The target is an alpha/beta hydrolase from Bacteroides cellulosilyticus.

Target sequence: KKTLSDAEQAIRMIRQHAKEWGINPNQVGVMGASAGGHLAASLSTLYSSDETRPDFQILLYPVISMVPGITHGGSRKNLLGDNPTKELEDAYSLERRVSPRSPQAFIVLSADDGAVPPMNSIGYFLALNQQKVPVSMHIYPIGGHGWGFRDNFTYKRQWTEELEKWLRDGVKFEKK

Starting nanobody (both chains numbered sequentially): EVQLVESGGGLVQAGGSLRLSCVASGIDVAITILAWYRQPPGNERDWVATILLGFTNYADSVKGRFTVSRDNAKNTLYLQMNSLEPEDTATYYCWDVLRDIWGQGTLVTVSS

This is the structural model for those sequences.
């Protein structure tokens, strides 16, 4: 909760200083991996204002859900404690917090991820798609968890090229 | 309108087997995040199993004994329960995770 508030303040500062810093205030995104993916997706689903709402989200093998059987146990324990109420579980199961105004998303993961179940990414994709939020998802057959930008990840070139193309051609921004 | 209707509960002796059904309408079970929960008498609902596409996960207490599956043609989710124990006695519910819709439940009683 405090970490989310700090992250929202960062977005606010970026937008308030956008002209001074040479940044387009309508093209501010968030990116996160694993547990950091939950924070990035929290910014994208639980934002407190339009000023703190990211314009897009990029998620690498993210934790999304706090629902048993979907979640990453360590992340759930760290965020919610040992015996969370159903109310807390529901509040931070981000697949259940998607709205039509959620930012468009780019999601990548490996099917063999033994740390963060692929259900996190797939469930989030389904929720976004159901709300008609543009979403692109790429599932690679192997790689496990935590590969990011490492050169030894078999599909590094594929996922990074797809991200580049998505940022150039796929993301749509509202005009003002 | 989304509806989930559980059936197949009943009285069974320890060591026995039972298959529960959850018939869905208004959703496509093939692409829906679905879960089984159970509520033992006098207790809160406990997670049993979750299925999405080809992915399944189970509570430690039921691994190896319970299997979740579905029949897409019948739009039905199943819970096959083998080697039942008295502590498996509970009302069993299916749950549409994204829509937060529960069935009304089906009672399973395991006698010793």
């Amino acid at each position: 909760k405090k970490t989310l508030s700090d992250a929202e303040q960062a977005i606010r500062m970026i937008r308030q200083h956008a002209k001074e810093w040479g940044i387009n205030p309508n093209q501010v995104g968030v990116m996160g991996a694993s547990a950091g993916g939950h924070l990035a997706a929290s910014l994208s689903t639980l934002y407190s204002s339009d000023e703190t709402r990211p314009d897009f989200q990029i998620l690498l093998y993210p934790v999304i859900s706090m629902v048993p059987g979907i979640t990453h146990g360590g992340s759930r324990k760290n965020l919610l404690g040992d015996n969370p109420t159903k109310e807390l579980e529901d509040a931070y199961s981000l697949e259940r917090r998607v709205s039509p105004r959620s930012p468009q998303a780019f999601i990548v993961l490996s099917a063999d991820d033994g740390a963060v179940p692929p259900m996190n990414s797939i469930g989030y994709f389904l929720a976004l798609n159901q709300q008609k939020v543009p979403v692109s998802m790429h599932i690679y057959p192997i790689g496990g968890h935590g590969w990011g930008f490492r050169d030894n990840f078999t599909y590094k070139r594929q996922w990074t090229e797809e991200l580049e193309k998505w940022l150039r051609d796929g993301v749509k921004f509202e005009k003002k | 309108e989304v509806q989930l209707v559980e059936s197949g509960g009943g009285l069974v002796q320890a060591g026995g087997s039972l298959r529960l059904s959850c018939v869905a309408s208004g959703i496509d079970v093939a692409i829906t995040i679905l879960a089984w929960y159970r509520q033992p008498p006098g207790n809160e609902r406990d997670w049993v199993a979750t299925i999405l596409l080809g992915f399944t996960n189970y509570a430690d207490s039921v691994k190896g004994r319970f299997t979740v599956s579905r029949d897409n043609a019948k739009n039905t989710l199943y819970l096959q329960m083998n080697s039942l124990e008295p502590e498996d006695t509970a009302t069993y519910y299916c749950w549409d995770v994204l829509r937060d819709i529960w069935g009304q439940g089906t009672l399973v009683t395991v006698s010793s």

All structures and binding effects here are computed estimates that would need confirming by experiment.

In silico, the N57F mutant's affinity fell far below that of the starting design. The binder's Asn57, in CDR2, had hydrogen-bonded to the backbone of Gly69 in a target loop. Phenylalanine cannot make that bond, which may be why no reliable complex emerged.

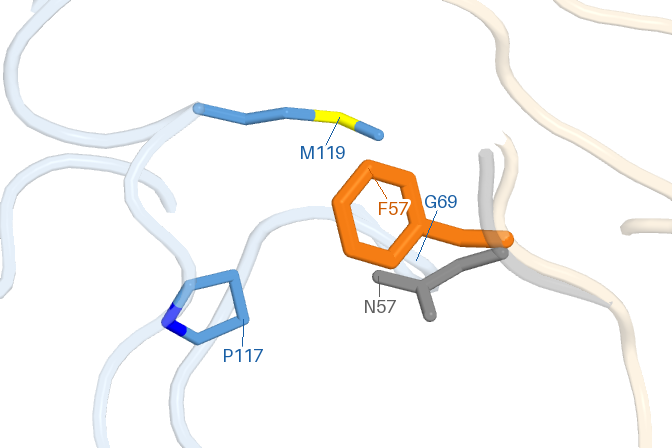
N57F overlaid on the starting pose near target Gly69, Pro117 and Met119, with the old side chain gray, the new one orange and target residues blue. Dashes in these pictures mark polar contacts in a single prediction; a bond that most other predictions lack is treated as absent in the text.

N57R made predicted binding stronger, and this mutant became the incumbent. Arg57 gave up the Gly69 bond and lay against the target's Met119, while the binder's Trp47 lost a hydrogen bond to target Pro68 and its Thr50 left target Ile70. Arginine's long aliphatic stem may suit methionine, though the contacts alone hardly explain the gain.

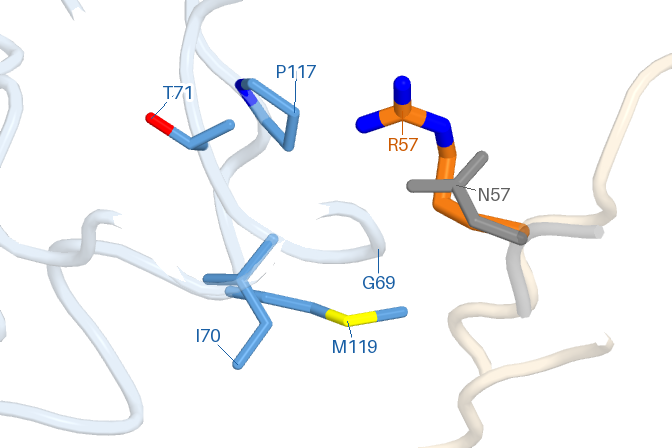
N57R with target Gly69, Ile70, Thr71, Pro117 and Met119.

In the R57S mutant, the modelled bond with the target was far weaker than in the incumbent. No convincing pose was found. Serine is polar, but probably too short to reach the target's Met119 as arginine had.

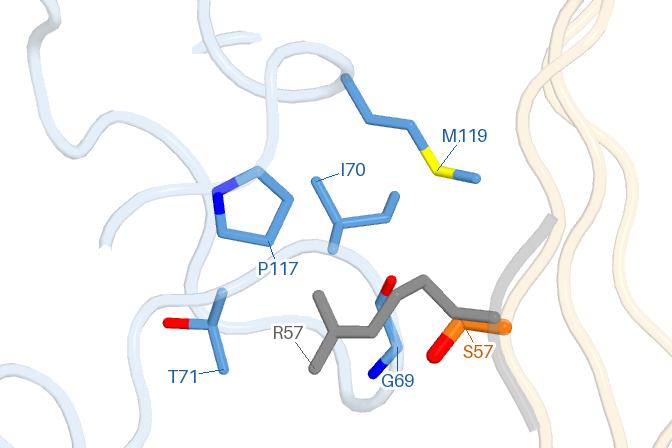
R57S with target Gly69, Ile70, Thr71, Pro117 and Met119.

The R57N/L98F change badly hurt predicted binding. It removed the arginine and enlarged CDR3's Leu98, which had rested on the target's Glu95 and Ala127. This mutant was simply the starting design plus Phe98, yet it had no reliable pose, so the ring seemed poorly tolerated in that background.

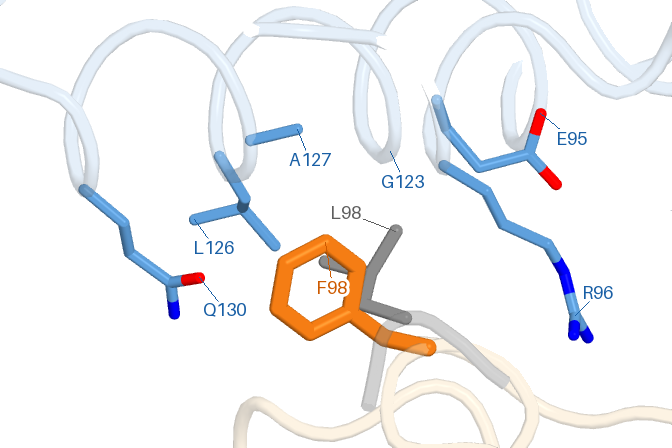
L98F with target Glu95, Arg96, Leu126 and Ala127.

Computed affinity placed I31M/V97D above the incumbent, and both edits were kept. In CDR1, Met31 only grazed the target's Leu126, as isoleucine had. In CDR3, Asp97 retained valine's backbone hydrogen bond to target Arg96, added a salt bridge to it, and touched Ile70 and the like-charged Glu95. The binder's Thr50 and Arg57 gained hydrogen bonds to the target backbone at Gly69 and Thr71, respectively, while its Leu98 loosened. The salt bridge was a plausible contributor, but neither edit was tested alone.

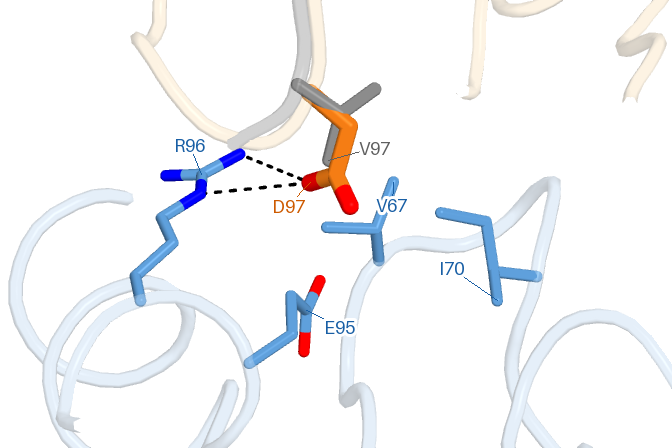
V97D with target Val67, Ile70, Glu95 and Arg96.

Upon L52F/D97E, the complex was predicted to form much less readily. Both side chains kept their partners and added one, with CDR2's Phe52 reaching target Leu126 and Glu97 reaching target Val67. However, the hydrogen bonds just gained by the binder's Thr50 and Arg57 disappeared. The larger residues may have nudged CDR2 away from the target loop.

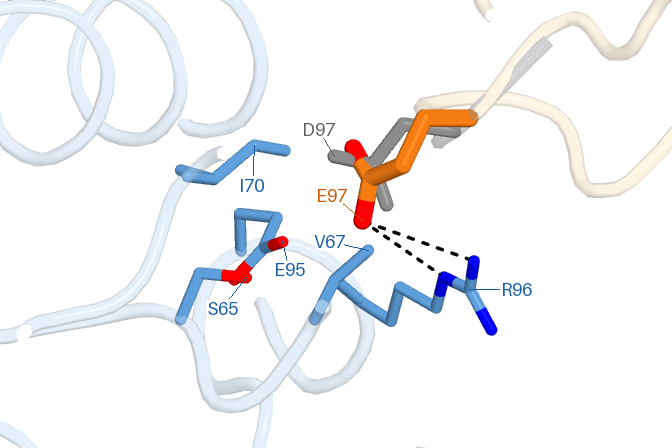
D97E with target Val67, Ile70, Glu95 and Arg96.

The L52Y/T56M/R57Y/D97Y mutant's computed affinity declined sharply relative to the incumbent. Tyrosines replaced the binder's Leu52, which had sat against target Met119 and Ile122, its loop-binding Arg57 and its salt-bridging Asp97. Thr56 had been marginal. With no dependable pose, crowding and lost polar contacts were both possible causes.

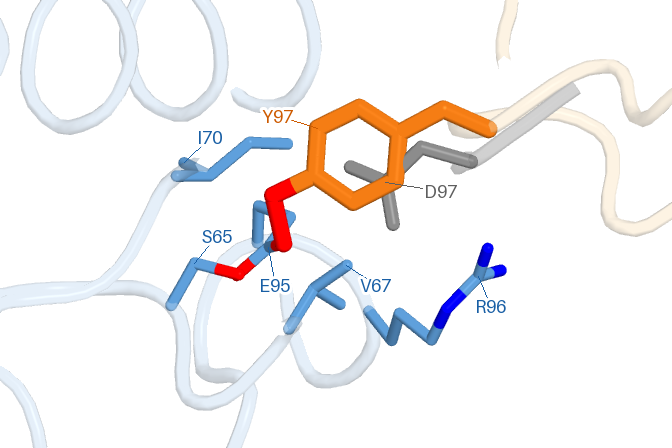
D97Y with target Val67, Ile70, Glu95 and Arg96.

L52G/D100S made modelled binding much weaker, leaving no credible complex. Glycine stripped away the binder's hydrophobic contact with target Met119 and Ile122, and serine removed the salt bridge from CDR3's Asp100 to target Arg96. This pair alone could not show which loss mattered more.

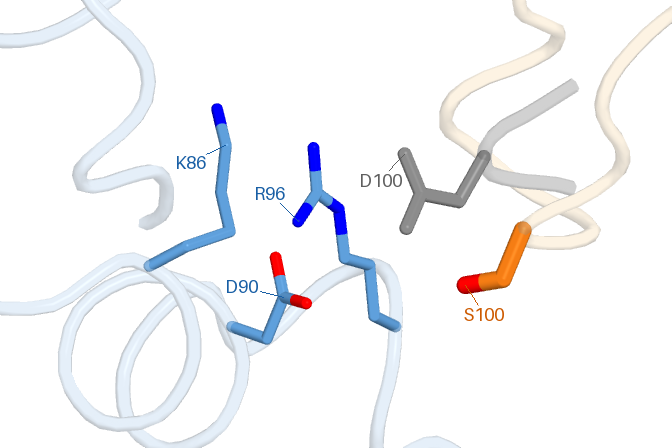
D100S with target Lys86, Asp90 and Arg96.

In the D100T mutant, the predicted bond was about as strong as in the incumbent, which stayed in place. Thr100 still touched the target's Arg96, giving up the salt bridge but also escaping the like charge of target Asp90. Those effects may have cancelled. The charge looked dispensable, casting more suspicion on the glycine in the previous mutant.

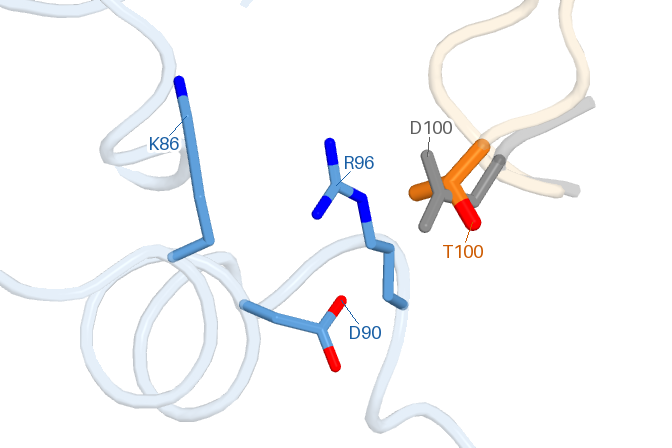
D100T with target Lys86, Asp90 and Arg96.

The M31F/T50Y/D97Y/R99Y change severely hurt computed binding. Its aromatic rings displaced the binder's peripheral Met31 and three polar partners: Thr50 for the target's Gly69 backbone, Asp97 for Arg96, and Arg99 for Gln130. No trustworthy pose remained, and the damage could not be assigned to one edit.

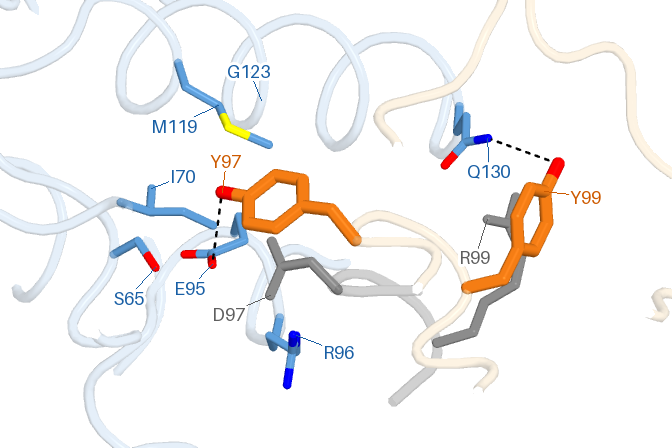
D97Y/R99Y with target Ile70, Glu95, Arg96 and Gln130.

Predicted affinity put T50E/T56Y far below the incumbent, again without a reliable pose. The binder's Thr50 had sat between target Gly69 and Met119, where a carboxylate would probably be costly to bury. Tyr56 also added bulk where threonine had only brushed Met119, so either edit could have been responsible.

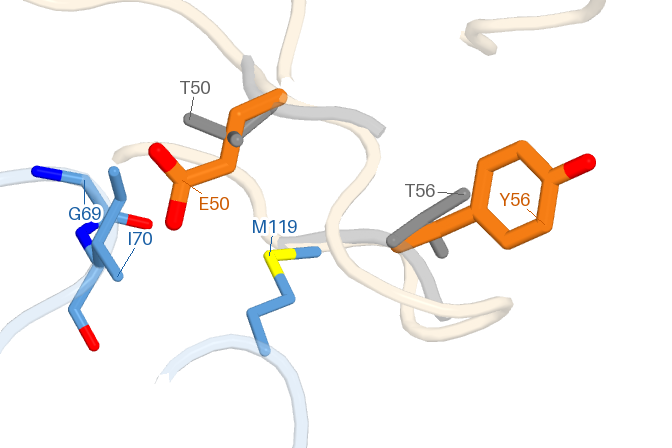
T50E/T56Y overlaid on the incumbent's pose near target Gly69, Ile70 and Met119.

Upon T50I/L53F/F55L/L98F, the modelled complex formed more readily, and all four edits passed into the new incumbent. In CDR2, Ile50 traded a hydrogen bond for nonpolar contact spanning target Gly69, Ile70 and Met119. Phe53 extended from target Ile122 to Leu126, while Leu55 kept only Met119, letting go of Ala111, Pro118 and Ile122. In CDR3, Phe98 settled against target Glu95, Leu126 and Ala127, where leucine had become loose. The binder's Met31 also gained a backbone hydrogen bond to target Gln130, and its Arg57 lost the one to Thr71.

Better coverage of the hydrophobic helix face was a reasonable explanation for the group's gain. Phe98 had fared badly earlier, so its value apparently depended on the rest of the binder.

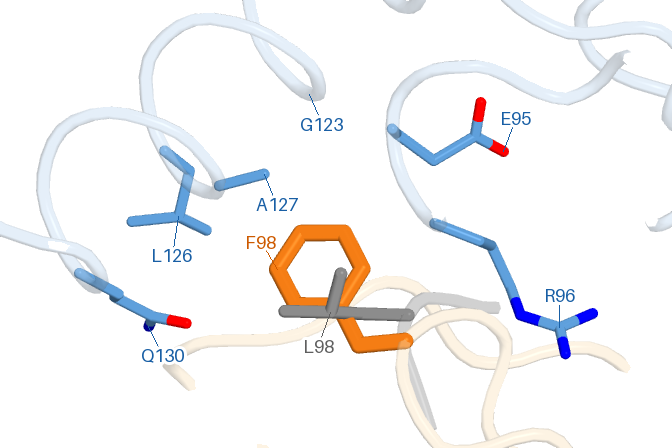
L98F with target Glu95, Arg96, Leu126 and Ala127.

In silico, the D97N mutant's affinity was on par with the incumbent's, and the edit was not kept. By now the binder's Asp97 touched target Glu95 and Arg96 without a salt bridge. Asn97 replaced the like-charge pairing with a hydrogen bond to Glu95 and made a backbone bond to Arg96. The chemistry looked tidier, but the contacts did not explain why it brought no gain.

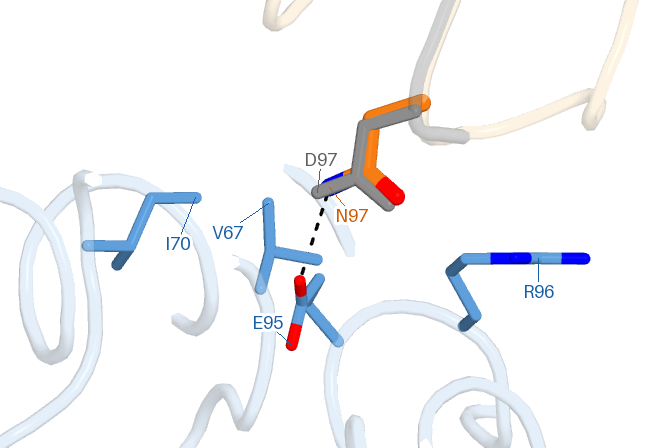
D97N with target Val67, Ile70, Glu95 and Arg96.

M31W left predicted binding essentially unchanged, so methionine stayed. The binder's Trp31 added contact with target Leu126 and preserved the bond to target Gln130. That bond used the binder's main chain, which may explain the tolerance for such a different side chain.

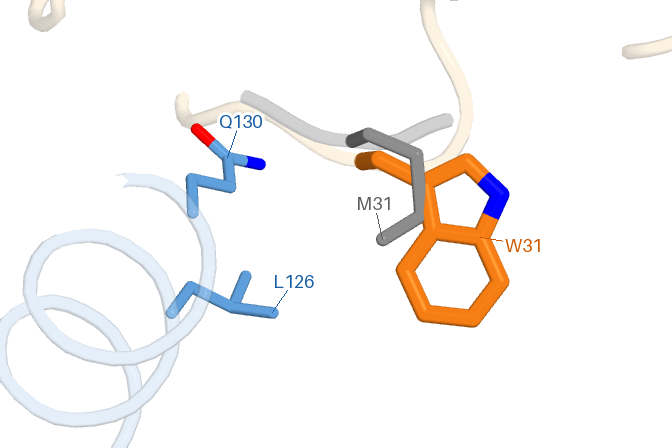
M31W with target Leu126 and Gln130.

In the T32V mutant, the computed bond with the target was weaker than in the incumbent. CDR1's Thr32 had only skimmed target Leu126, and valine made no consistent contact. The binder's Leu52 and Phe98 actually gained contacts, so the interface did not explain the decline. The hydroxyl may have helped shape CDR1.

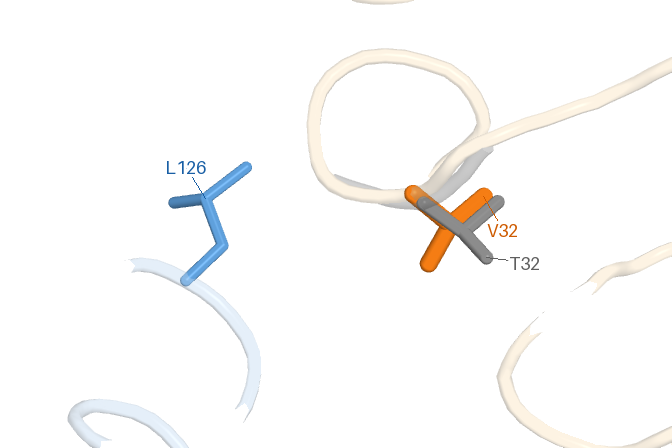
T32V with target Leu126.

The L55F change hurt predicted binding. Restoring the binder's original phenylalanine recovered contact with target Pro118 and Ile122 alongside Met119, but touching more residues did not mean fitting better. This single reversion showed that leucine was favored here, perhaps because it left more room for the nearby Phe53.

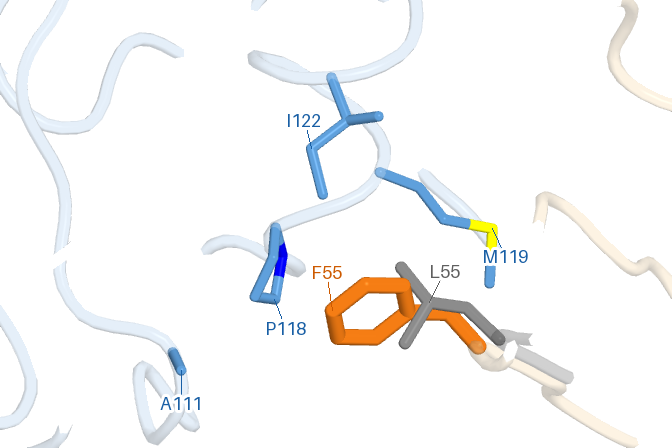
L55F with target Ala111, Pro118, Met119 and Ile122.

Modelled affinity placed I33Y/L52S far below the incumbent, with no convincing pose. CDR1's Ile33 had rested against target Ile70, where tyrosine may have been too large. Serine removed the binder's nonpolar cover over target Met119 and Ile122. Either could have disrupted the interface.

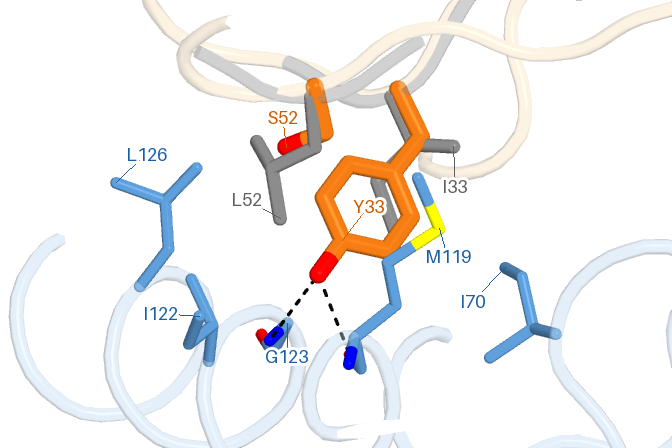
I33Y/L52S with target Ile70, Met119, Ile122 and Leu126.

The best design overall carried I31M/T50I/L53F/F55L/N57R/V97D/L98F, and its predicted binding was far stronger than that of the start.

Final sequence: EVQLVESGGGLVQAGGSLRLSCVASGIDVAMTILAWYRQPPGNERDWVAIILFGLTRYADSVKGRFTVSRDNAKNTLYLQMNSLEPEDTATYYCWDDFRDIWGQGTLVTVSS

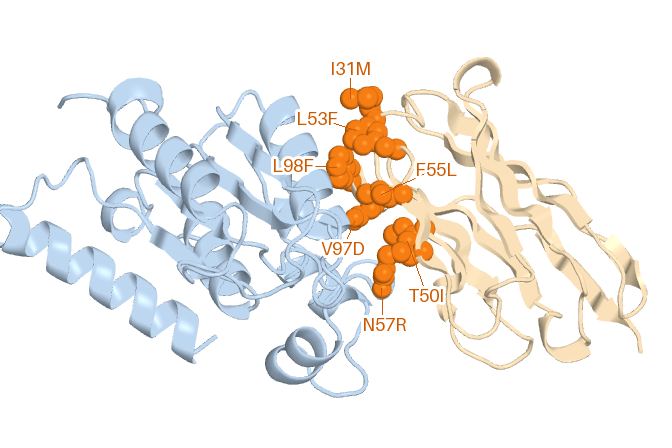
The final complex, with the target pale blue, the binder pale orange and side chains that differ from the start as orange spheres.

For this target, the predictions favored hydrophobic cover over the helix bearing Met119, Ile122, Leu126 and Ala127. The binder supplied it with aliphatic Ile50, Leu52 and Leu55 and aromatic Phe53 and Phe98. The target loop from Val67 to Ile70 was met by the binder's Ile33, Trp47, Ile50 and Trp95. Arginine was the preferred residue at binder position 57, where it finally bonded to the target's Gly69 backbone and lay against Pro117 and Met119.

The target's charged patch of Lys86, Asp90, Glu95 and Arg96 was less demanding. Small polar residues suited binder positions 97 and 100, and although Asp100 ended up bridging to Lys86 and Arg96, each aspartate had a neutral substitute with similar predicted binding when tested.

The predictions argued against Phe or Ser at binder position 57, Val at 32, and Phe at 55 in the final background. Every mutant that replaced Leu52, put Tyr at 97, or put Tyr or Glu at 50 also did much worse, though always alongside other edits.